Client: The surface this antibody Fv covers on UPF0235 protein Desgi_3615, from Eubacteriales, takes in the N-terminus, neighboring strands, and the last helix with its tail.

The target is: MLDIKEDAGGVSIKIRVQPRAAKNQVSGVMEGALKVRLTAPPVDGAANKACCAFVAELLGVAKGRVAISQGHTGRNKTVRVEGLTAGQVLEKLNY

The starting design is: VH: QVQLQESGPGLVKPSQTLSLTCSFSGFKLTKPLHQVGWIRQPSGKGLEWLAYISVLYGPYYNPSLKSRLTISKDTSKNQVSLKITSVTAADTAVYFCARAFLSVAEYWGQGTLVTVSS VL: DIQMTQSTSSLSASVGDRVTITCRASQRISSALAWYQQKPGKAVKLLIYYASLLRSGVPSRFSGSGSGTDYTLTISSLQQEDFATYFCQQASSSPLTFGQGTKLEIK

Computed backbone of the complex, before any changes:
């Protein structure tokens, strides 16, 4: 099951990134983290930008509301999303 | 409008293989966070998860039954099938097909009774 | 394996009562808990997921709460159609496991 931490301003979601994929896609959940495949190379800035953009697209929010809060240099990242509840996140992921 | 319907033999003799088919409509098994699979309930007893399968994730089985279970999918027919080998009276149950999101069963079929008896 | 325990197997109540059904996990499950309603001859119905999120179409008299190992389903004002068996299920780790069920009967 996906771990989602909610506070008054939004949510934090654990992401496991697989870079250099054929397309951006969700591929499952692993140990509380959303598994995502990204086309971007595993270079810190490119992977982080691609991760935030993809998460923003999945959740239907502006890119500026999504940022990496932990794991800037690794495949295991925590992403902060402002302005959503855990329920809204789960609803958006149930596509 | 999501619907799942179980199809099975009704009666199976001990030591034979039980085969079940779930035909579903109102969705395709195309999303990575959705699963289709099987849960059973012996008469007057609790629910036991058997197996789930998804579009990208390989089959996942209840470890207590894994050696006897095979789940498979035919996405072109909107079907998921389960086989249970070497059945005994303990396998007598109502068998439910379900569609799950993140392993929570959102939609259930009506169930089909399978009796294992000589 | 995570065992789910519903300590009450049967509960009697009257229409209009507030009813609480409990479920305990043998280890922490991070709110990865669902509640289901089962009536004889009918498809099982999901009520609550992620411990507290009400599924669309489920009446607001149903609510879920809890964290860690202890979870509850509450029916704030029992209706005639709510007499059924209720199961919890954890989705935190494999194998997926259910509580034994709590049958809610007319008093």
């Amino acid at each position: 099951m996906l771990d989602i931490k909610e506070d008054a301003g939004g949510v934090s979601i654990k992401i496991r990134v697989q870079p250099r994929a054929a397309k951006n896609q969700v591929s499952g959940v692993m140990e509380g983290a959303l598994k995502v495949r990204l086309t971007a190379p595993p270079v810190d800035g490119a992977a982080n930008k691609a991760c935030c953009a993809f998460v923003a697209e999945l959740l239907g929010v502006a890119k500026g509301r999504v940022a990496i809060s932990q794991g800037h240099t690794g495949r295991n990242k925590t992403v902060r999303v402002e302005g959503l509840t855990a329920g809204q996140v789960l609803e958006k992921l149930n596509y | 409008q999501v619907q799942l319907q179980e199809s099975g033999p009704g009666l199976v003799k001990p030591s034979q293989t039980l085969s079940l088919t779930c035909s579903f409509s109102g969705f395709k098994l195309t999303k990575p966070l959705h699963q289709v699979g099987w849960i059973r309930q012996p008469s007057g007893k609790g629910l036991e998860w058997l197996a789930y399968i998804s579009v990208l994730y390989g089959p996942y089985y209840n470890p207590s039954l894994k050696s006897r279970l095979t789940i498979s999918k035919d996405t072109s027919k909107n079907q998921v099938s389960l086989k249970i080998t070497s059945v005994t009276a303990a396998d007598t149950a109502v068998y439910f097909c379900a569609r799950a999101f993140l392993s929570v069963a959102e939609y259930w079929g009506q169930g089909t009774l399978v009796t294992v008896s000589s | 394996d995570i065992q789910m325990t519903q300590s009450t197997s049967s509960l009697s109540a009257s229409v209009g009562d507030r009813v609480t059904i409990t479920c305990r996990a043998s280890q922490r499950i991070s709110s990865a808990l669902a509640w289901y309603q089962q009536k004889p001859g009918k498809a099982v119905k999901l009520l609550i997921y992620y411990a507290s999120l009400l599924r669309s179409g489920v009446p607001s008299r149903f609510s879920g709460s809890g964290s860690g190992t202890d979870y509850t389903l509450t029916i704030s004002s029992l209706q005639q159609e709510d007499f059924a068996t209720y199961f919890c299920q954890q989705a935190s780790s494999s194998p997926l496991t259910f509580g034994q069920g709590t049958k809610l009967e007319i008093k």

Consultant: Whatever we call a binding effect here, like every structure, is computed rather than measured. Binder residues carry VH or VL and are numbered sequentially along each chain. Each round is compared with the parent, the best design so far.

Client: My first claim is that the VH R99->Q variant and the parent bind about equally. True or false?

Consultant: True, as predicted, so the parent stays. The CDR-H3 arginine only grazes target N94, and glutamine makes no lasting contact. VH P32 picks up target Y95, while it and VH L56 let go of target S27, with no apparent net effect.

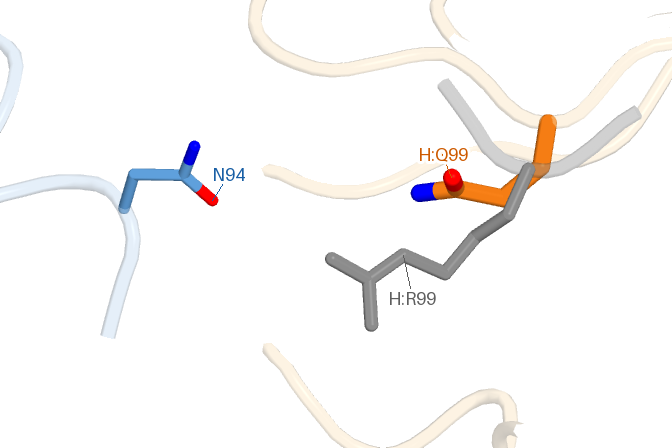
VH R99->Q beside target N94, with the old side chain gray, the new one orange and the target blue. Only one of the repeated predictions is pictured each time, with dashes for its possible hydrogen bonds; only those that persist from model to model count as bonds in the text.

Client: Is the interaction likely to be reinforced by VH L102->M?

Consultant: Yes, it is predicted to be, and this becomes the parent. Leucine in CDR-H3 rests against target M1, L2 and V29. Methionine keeps those and reaches L90 and L93 on the target's helix, although VH L56 loses target S27. The longer, flexible side chain probably fills this hydrophobic patch more completely.

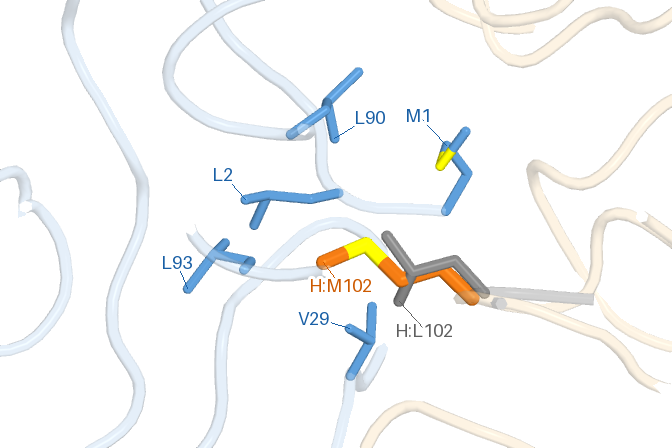
VH L102->M among target M1, L2, V29, L90 and L93.

Client: Tell me plainly whether VH L56->I helps or harms binding.

Consultant: Neither, really, in the predictions, so leucine stays. This CDR-H2 residue brushes target Q25 and V26. Isoleucine adds equally faint contacts with target S27 and R37, apparently too light to matter.

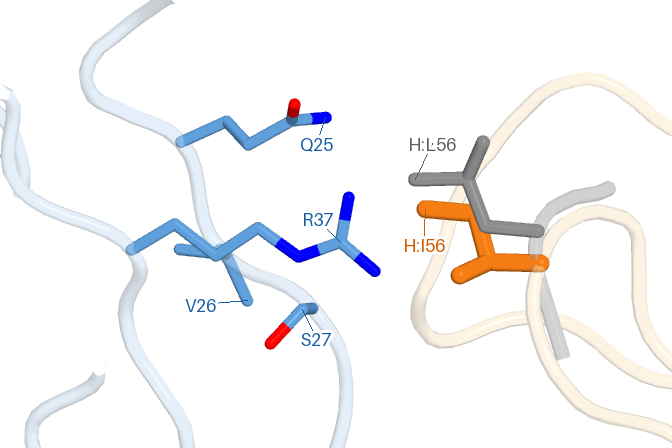
VH L56->I near target Q25, V26, S27 and R37.

Client: Should VH L33->G be avoided?

Consultant: Yes, predicted binding drops sharply. The CDR-H1 leucine nestles among target V26, G28, L34 and L93. With glycine, the complex cannot be modelled reliably, so there are no new contacts to read. Losing a hydrophobic anchor and loosening the loop are plausible causes.

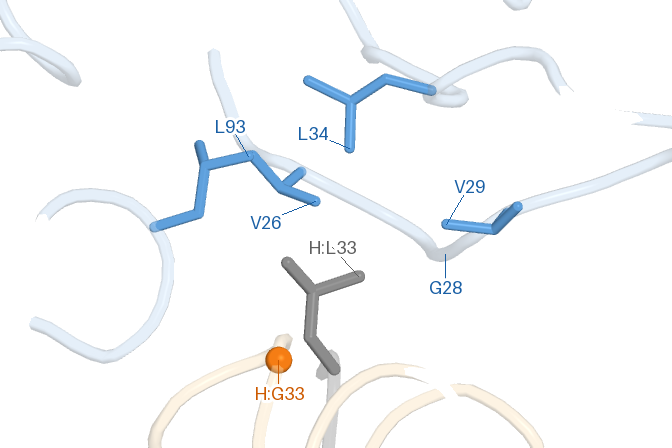
VH L33->G with target V26, G28, V29, L34 and L93.

Client: The VL Y50->L variant binds about as well as the parent. True or false?

Consultant: False; it is predicted to bind worse. The CDR-L2 tyrosine hydrogen-bonds to the backbone of target I4 and lies against target A86 and L90. Leucine meets target M1 and L90 but has no hydroxyl for that bond, and VL L53 loses target G87. Those losses probably account for the drop.

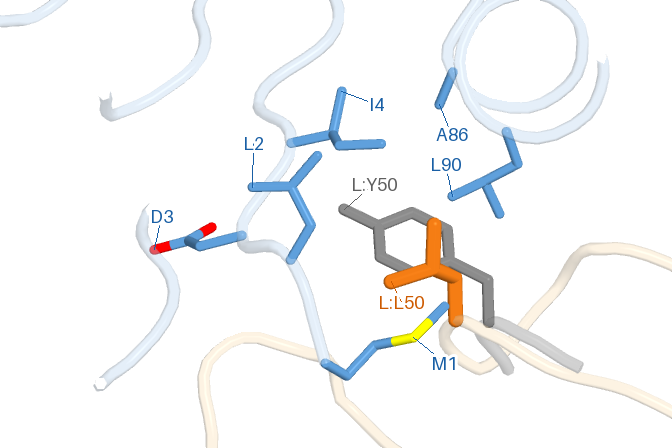
VL Y50->L with target M1, I4, A86 and L90.

Client: Is VL S30->A likely to strengthen the interaction?

Consultant: No, it is expected to leave it as is, and the parent stands. Serine and alanine both just skim target D3 from CDR-L1, so the hydroxyl seems to contribute little.

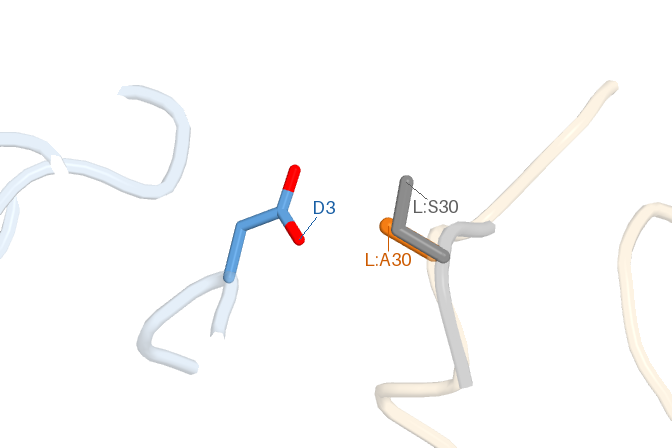
VL S30->A beside target D3.

Client: Does VH M102->W help or harm?

Consultant: It harms predicted binding severely. Methionine fits among target M1, L2, V29, L90 and L93, whereas tryptophan yields no trustworthy bound arrangement. I infer that a space accepting leucine or methionine cannot take a rigid double ring.

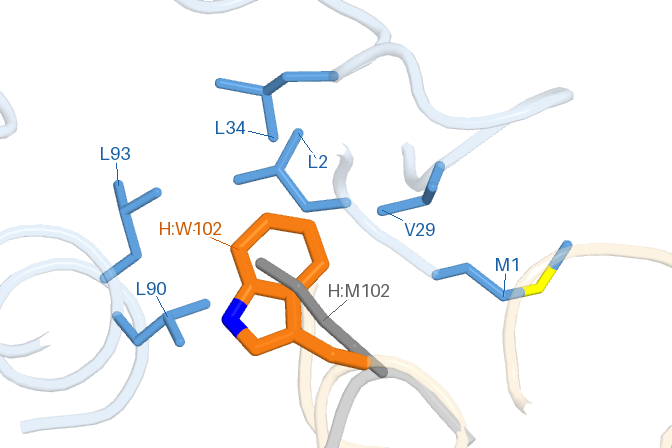
VH M102->W among target M1, L2, V29, L34, L90 and L93.

Client: Should I avoid VH Y60->D?

Consultant: No, it boosts computed binding and joins VH M102 in the new parent. Neither tyrosine nor aspartate at this CDR-H2 position touches the target consistently. VH L56 regains target S27, which may reflect a shift in the loop, but the contacts don't really explain the gain.

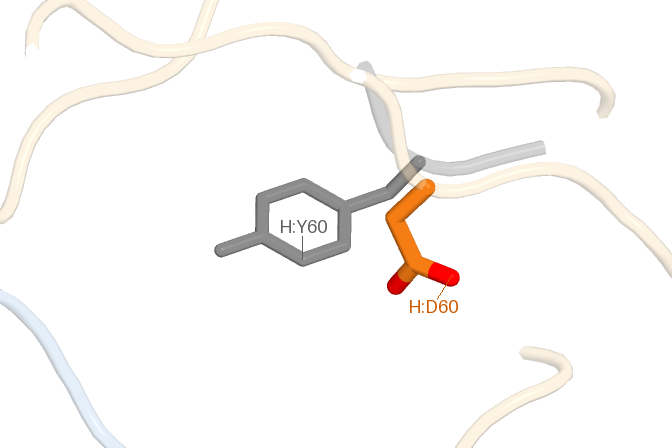
VH Y60->D, with no target residue close enough to draw.

Client: Suppose I claim that VH Y57->E binds about the same as this parent. True or false?

Consultant: False; it is predicted to bind better, and is carried forward. The CDR-H2 tyrosine lies over target S27 and G28 and hydrogen-bonds to target K35. Glutamate gives up that packing and forms a salt bridge with the same lysine. Pairing the charges appears to outweigh losing the ring.

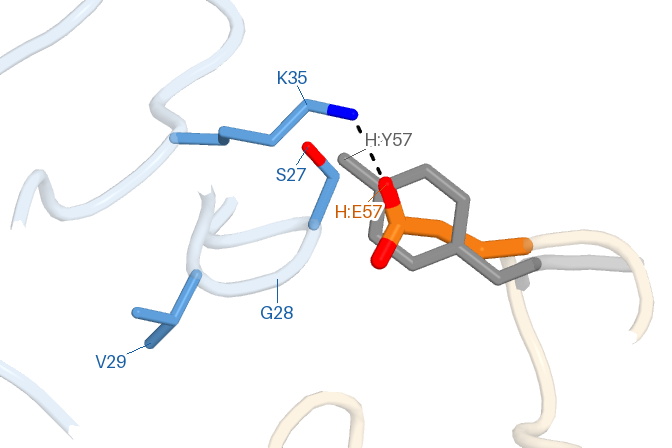
VH Y57->E with target S27, G28, V29 and K35.

Client: Would VH L33->W reinforce the interaction?

Consultant: No, it is predicted to undermine it badly. Tryptophan keeps target V26 but trades G28 and L34 for target L58, L93 and Y95, hydrogen-bonding to the L93 backbone. VH K31 gains a hydrogen bond to target Y95, yet VH M102 loses target L90 and L93, and VH L56 loses target S27. The bulky ring seems to make its contacts at its neighbors' expense.

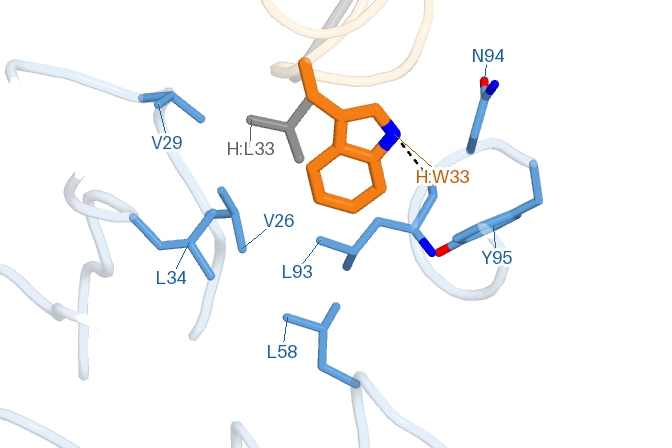
VH L33->W among target V26, L34, L58, L93 and Y95.

Client: Plainly, does VH K31->L help or harm?

Consultant: Neither, by the predictions, and lysine stays. Both side chains lean on target Y95 from CDR-H1, suggesting that this contact needs a stretch of hydrocarbon more than a charge.

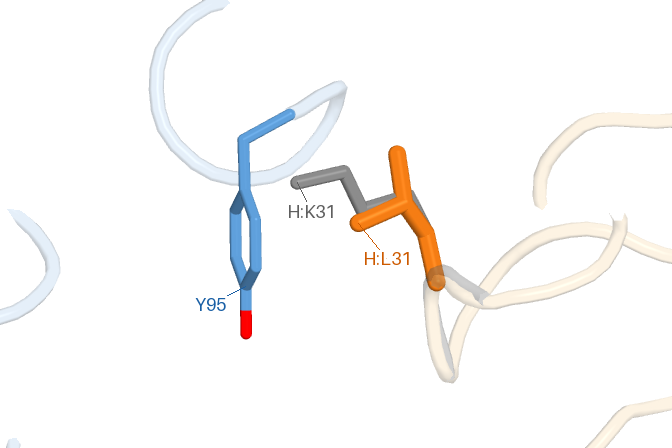
VH K31->L beside target Y95.

Client: Is VH L33->A a mutation to avoid?

Consultant: Yes, modelled binding falls steeply. Leucine's packing against target V26, G28 and L34 gives way to a glancing contact with target L93, and VH M102 loses target L90. Alanine is nonpolar, but presumably too short to fill the site.

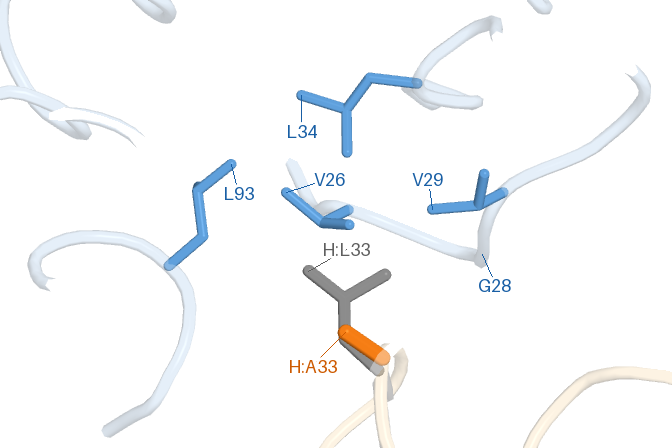
VH L33->A with target V26, G28, V29, L34 and L93.

Client: True or false: the VH F101->L variant and the parent bind about equally?

Consultant: False; the variant is expected to bind worse. The CDR-H3 phenylalanine covers target L93 and N94, while leucine holds only N94. VH H34 also loses its hydrogen bond to target N94, and VH M102 slips off target L2 and L90. The ring may brace its neighbors as well as touch the target.

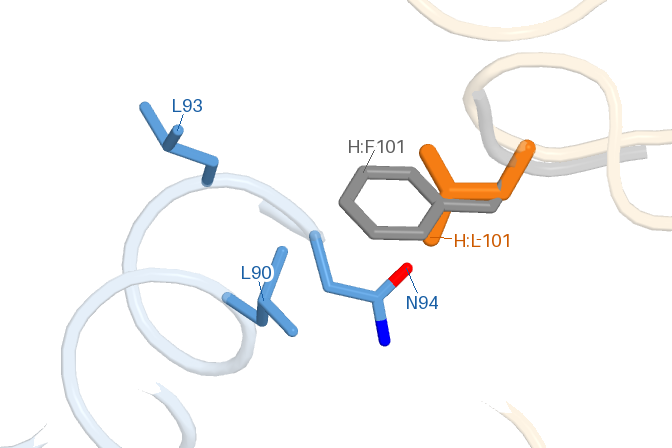
VH F101->L with target L90, L93 and N94.

Client: Is the interaction likely to be reinforced by VH L33->Y?

Consultant: No, it is greatly weakened in the prediction. Tyrosine keeps target V26, meets target L93 and hydrogen-bonds to its backbone, but leaves target G28 and L34. VH M102 loses target L90 too. As with tryptophan, the new hydrogen bond apparently cannot repay the lost fit.

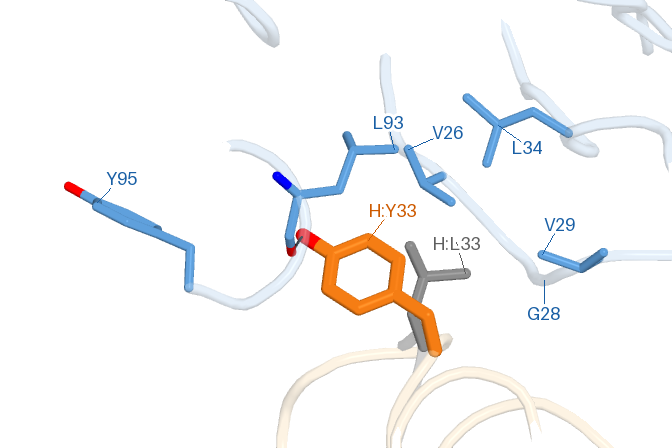
VH L33->Y among target V26, G28, L34, L93 and Y95.

Client: Tell me whether VH L33->F helps or harms.

Consultant: It harms predicted binding, though less than tyrosine does. Phenylalanine keeps target V26, G28 and L34 and adds V29 and L93, while VH E57 gains a hydrogen bond to the backbone of target V29. However, VH P32 loses target S27 and VH M102 loses target L90. The contacts alone don't settle why it suffers; the ring may crowd the site.

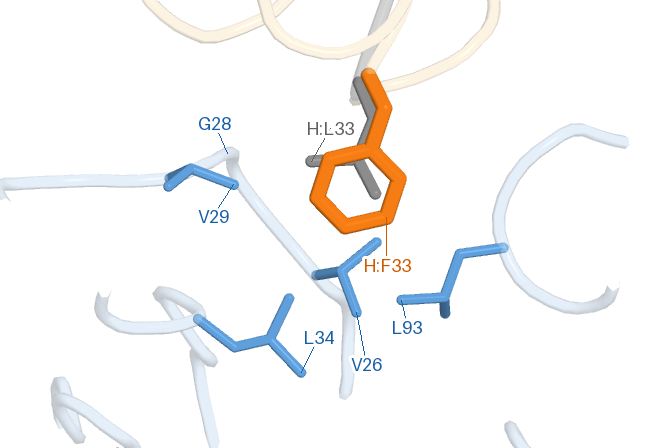
VH L33->F with target V26, G28, V29, L34 and L93.

Client: Should VL A32->V be avoided?

Consultant: Yes, computed binding drops, so alanine stays. Both residues sit against target M1 from CDR-L1, and the contacts offer no explanation. Valine's branched side chain might simply be too wide there.

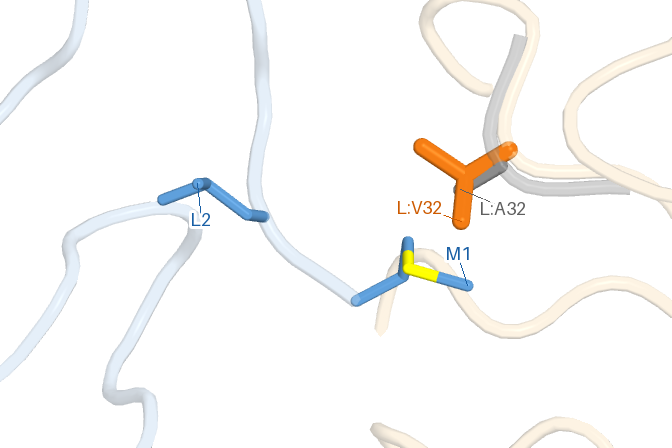
VL A32->V beside target M1 and L2.

Client: Which design is best overall?

Consultant: The one carrying VH Y57->E/Y60->D/L102->M, which is predicted to bind far better than the start, with a confidently modelled interface.

Its sequence is: VH: QVQLQESGPGLVKPSQTLSLTCSFSGFKLTKPLHQVGWIRQPSGKGLEWLAYISVLEGPDYNPSLKSRLTISKDTSKNQVSLKITSVTAADTAVYFCARAFMSVAEYWGQGTLVTVSS VL: DIQMTQSTSSLSASVGDRVTITCRASQRISSALAWYQQKPGKAVKLLIYYASLLRSGVPSRFSGSGSGTDYTLTISSLQQEDFATYFCQQASSSPLTFGQGTKLEIK

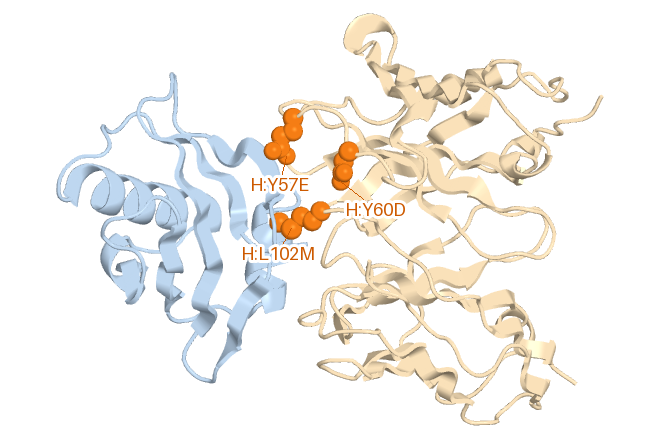
The whole final complex, with the target pale blue, the binder pale orange and the side chains that differ from the start as orange spheres.

Client: So what does this target want from a binder?

Consultant: The predictions favor closely fitted hydrophobic side chains at the center: leucine at VH 33 against target V26, G28 and L34, methionine at VH 102 spanning the target's N-terminus and helix, and phenylalanine at VH 101 over target L93 and N94. Around them, they favor tyrosine at VL 50, bonded to the backbone of target I4, glutamate at VH 57 opposite target K35, and a small alanine at VL 32. Aspartate is preferred to tyrosine at VH 60, for unclear reasons.

VH 31, 56 and 99 and VL 30 each tolerate the one substitution tried. The predictions argue against shrinking VH 33 or making it aromatic, putting tryptophan at VH 102, enlarging VL 32 to valine, and replacing the ring at VH 101 or VL 50 with leucine, even where the mutation brings new contacts.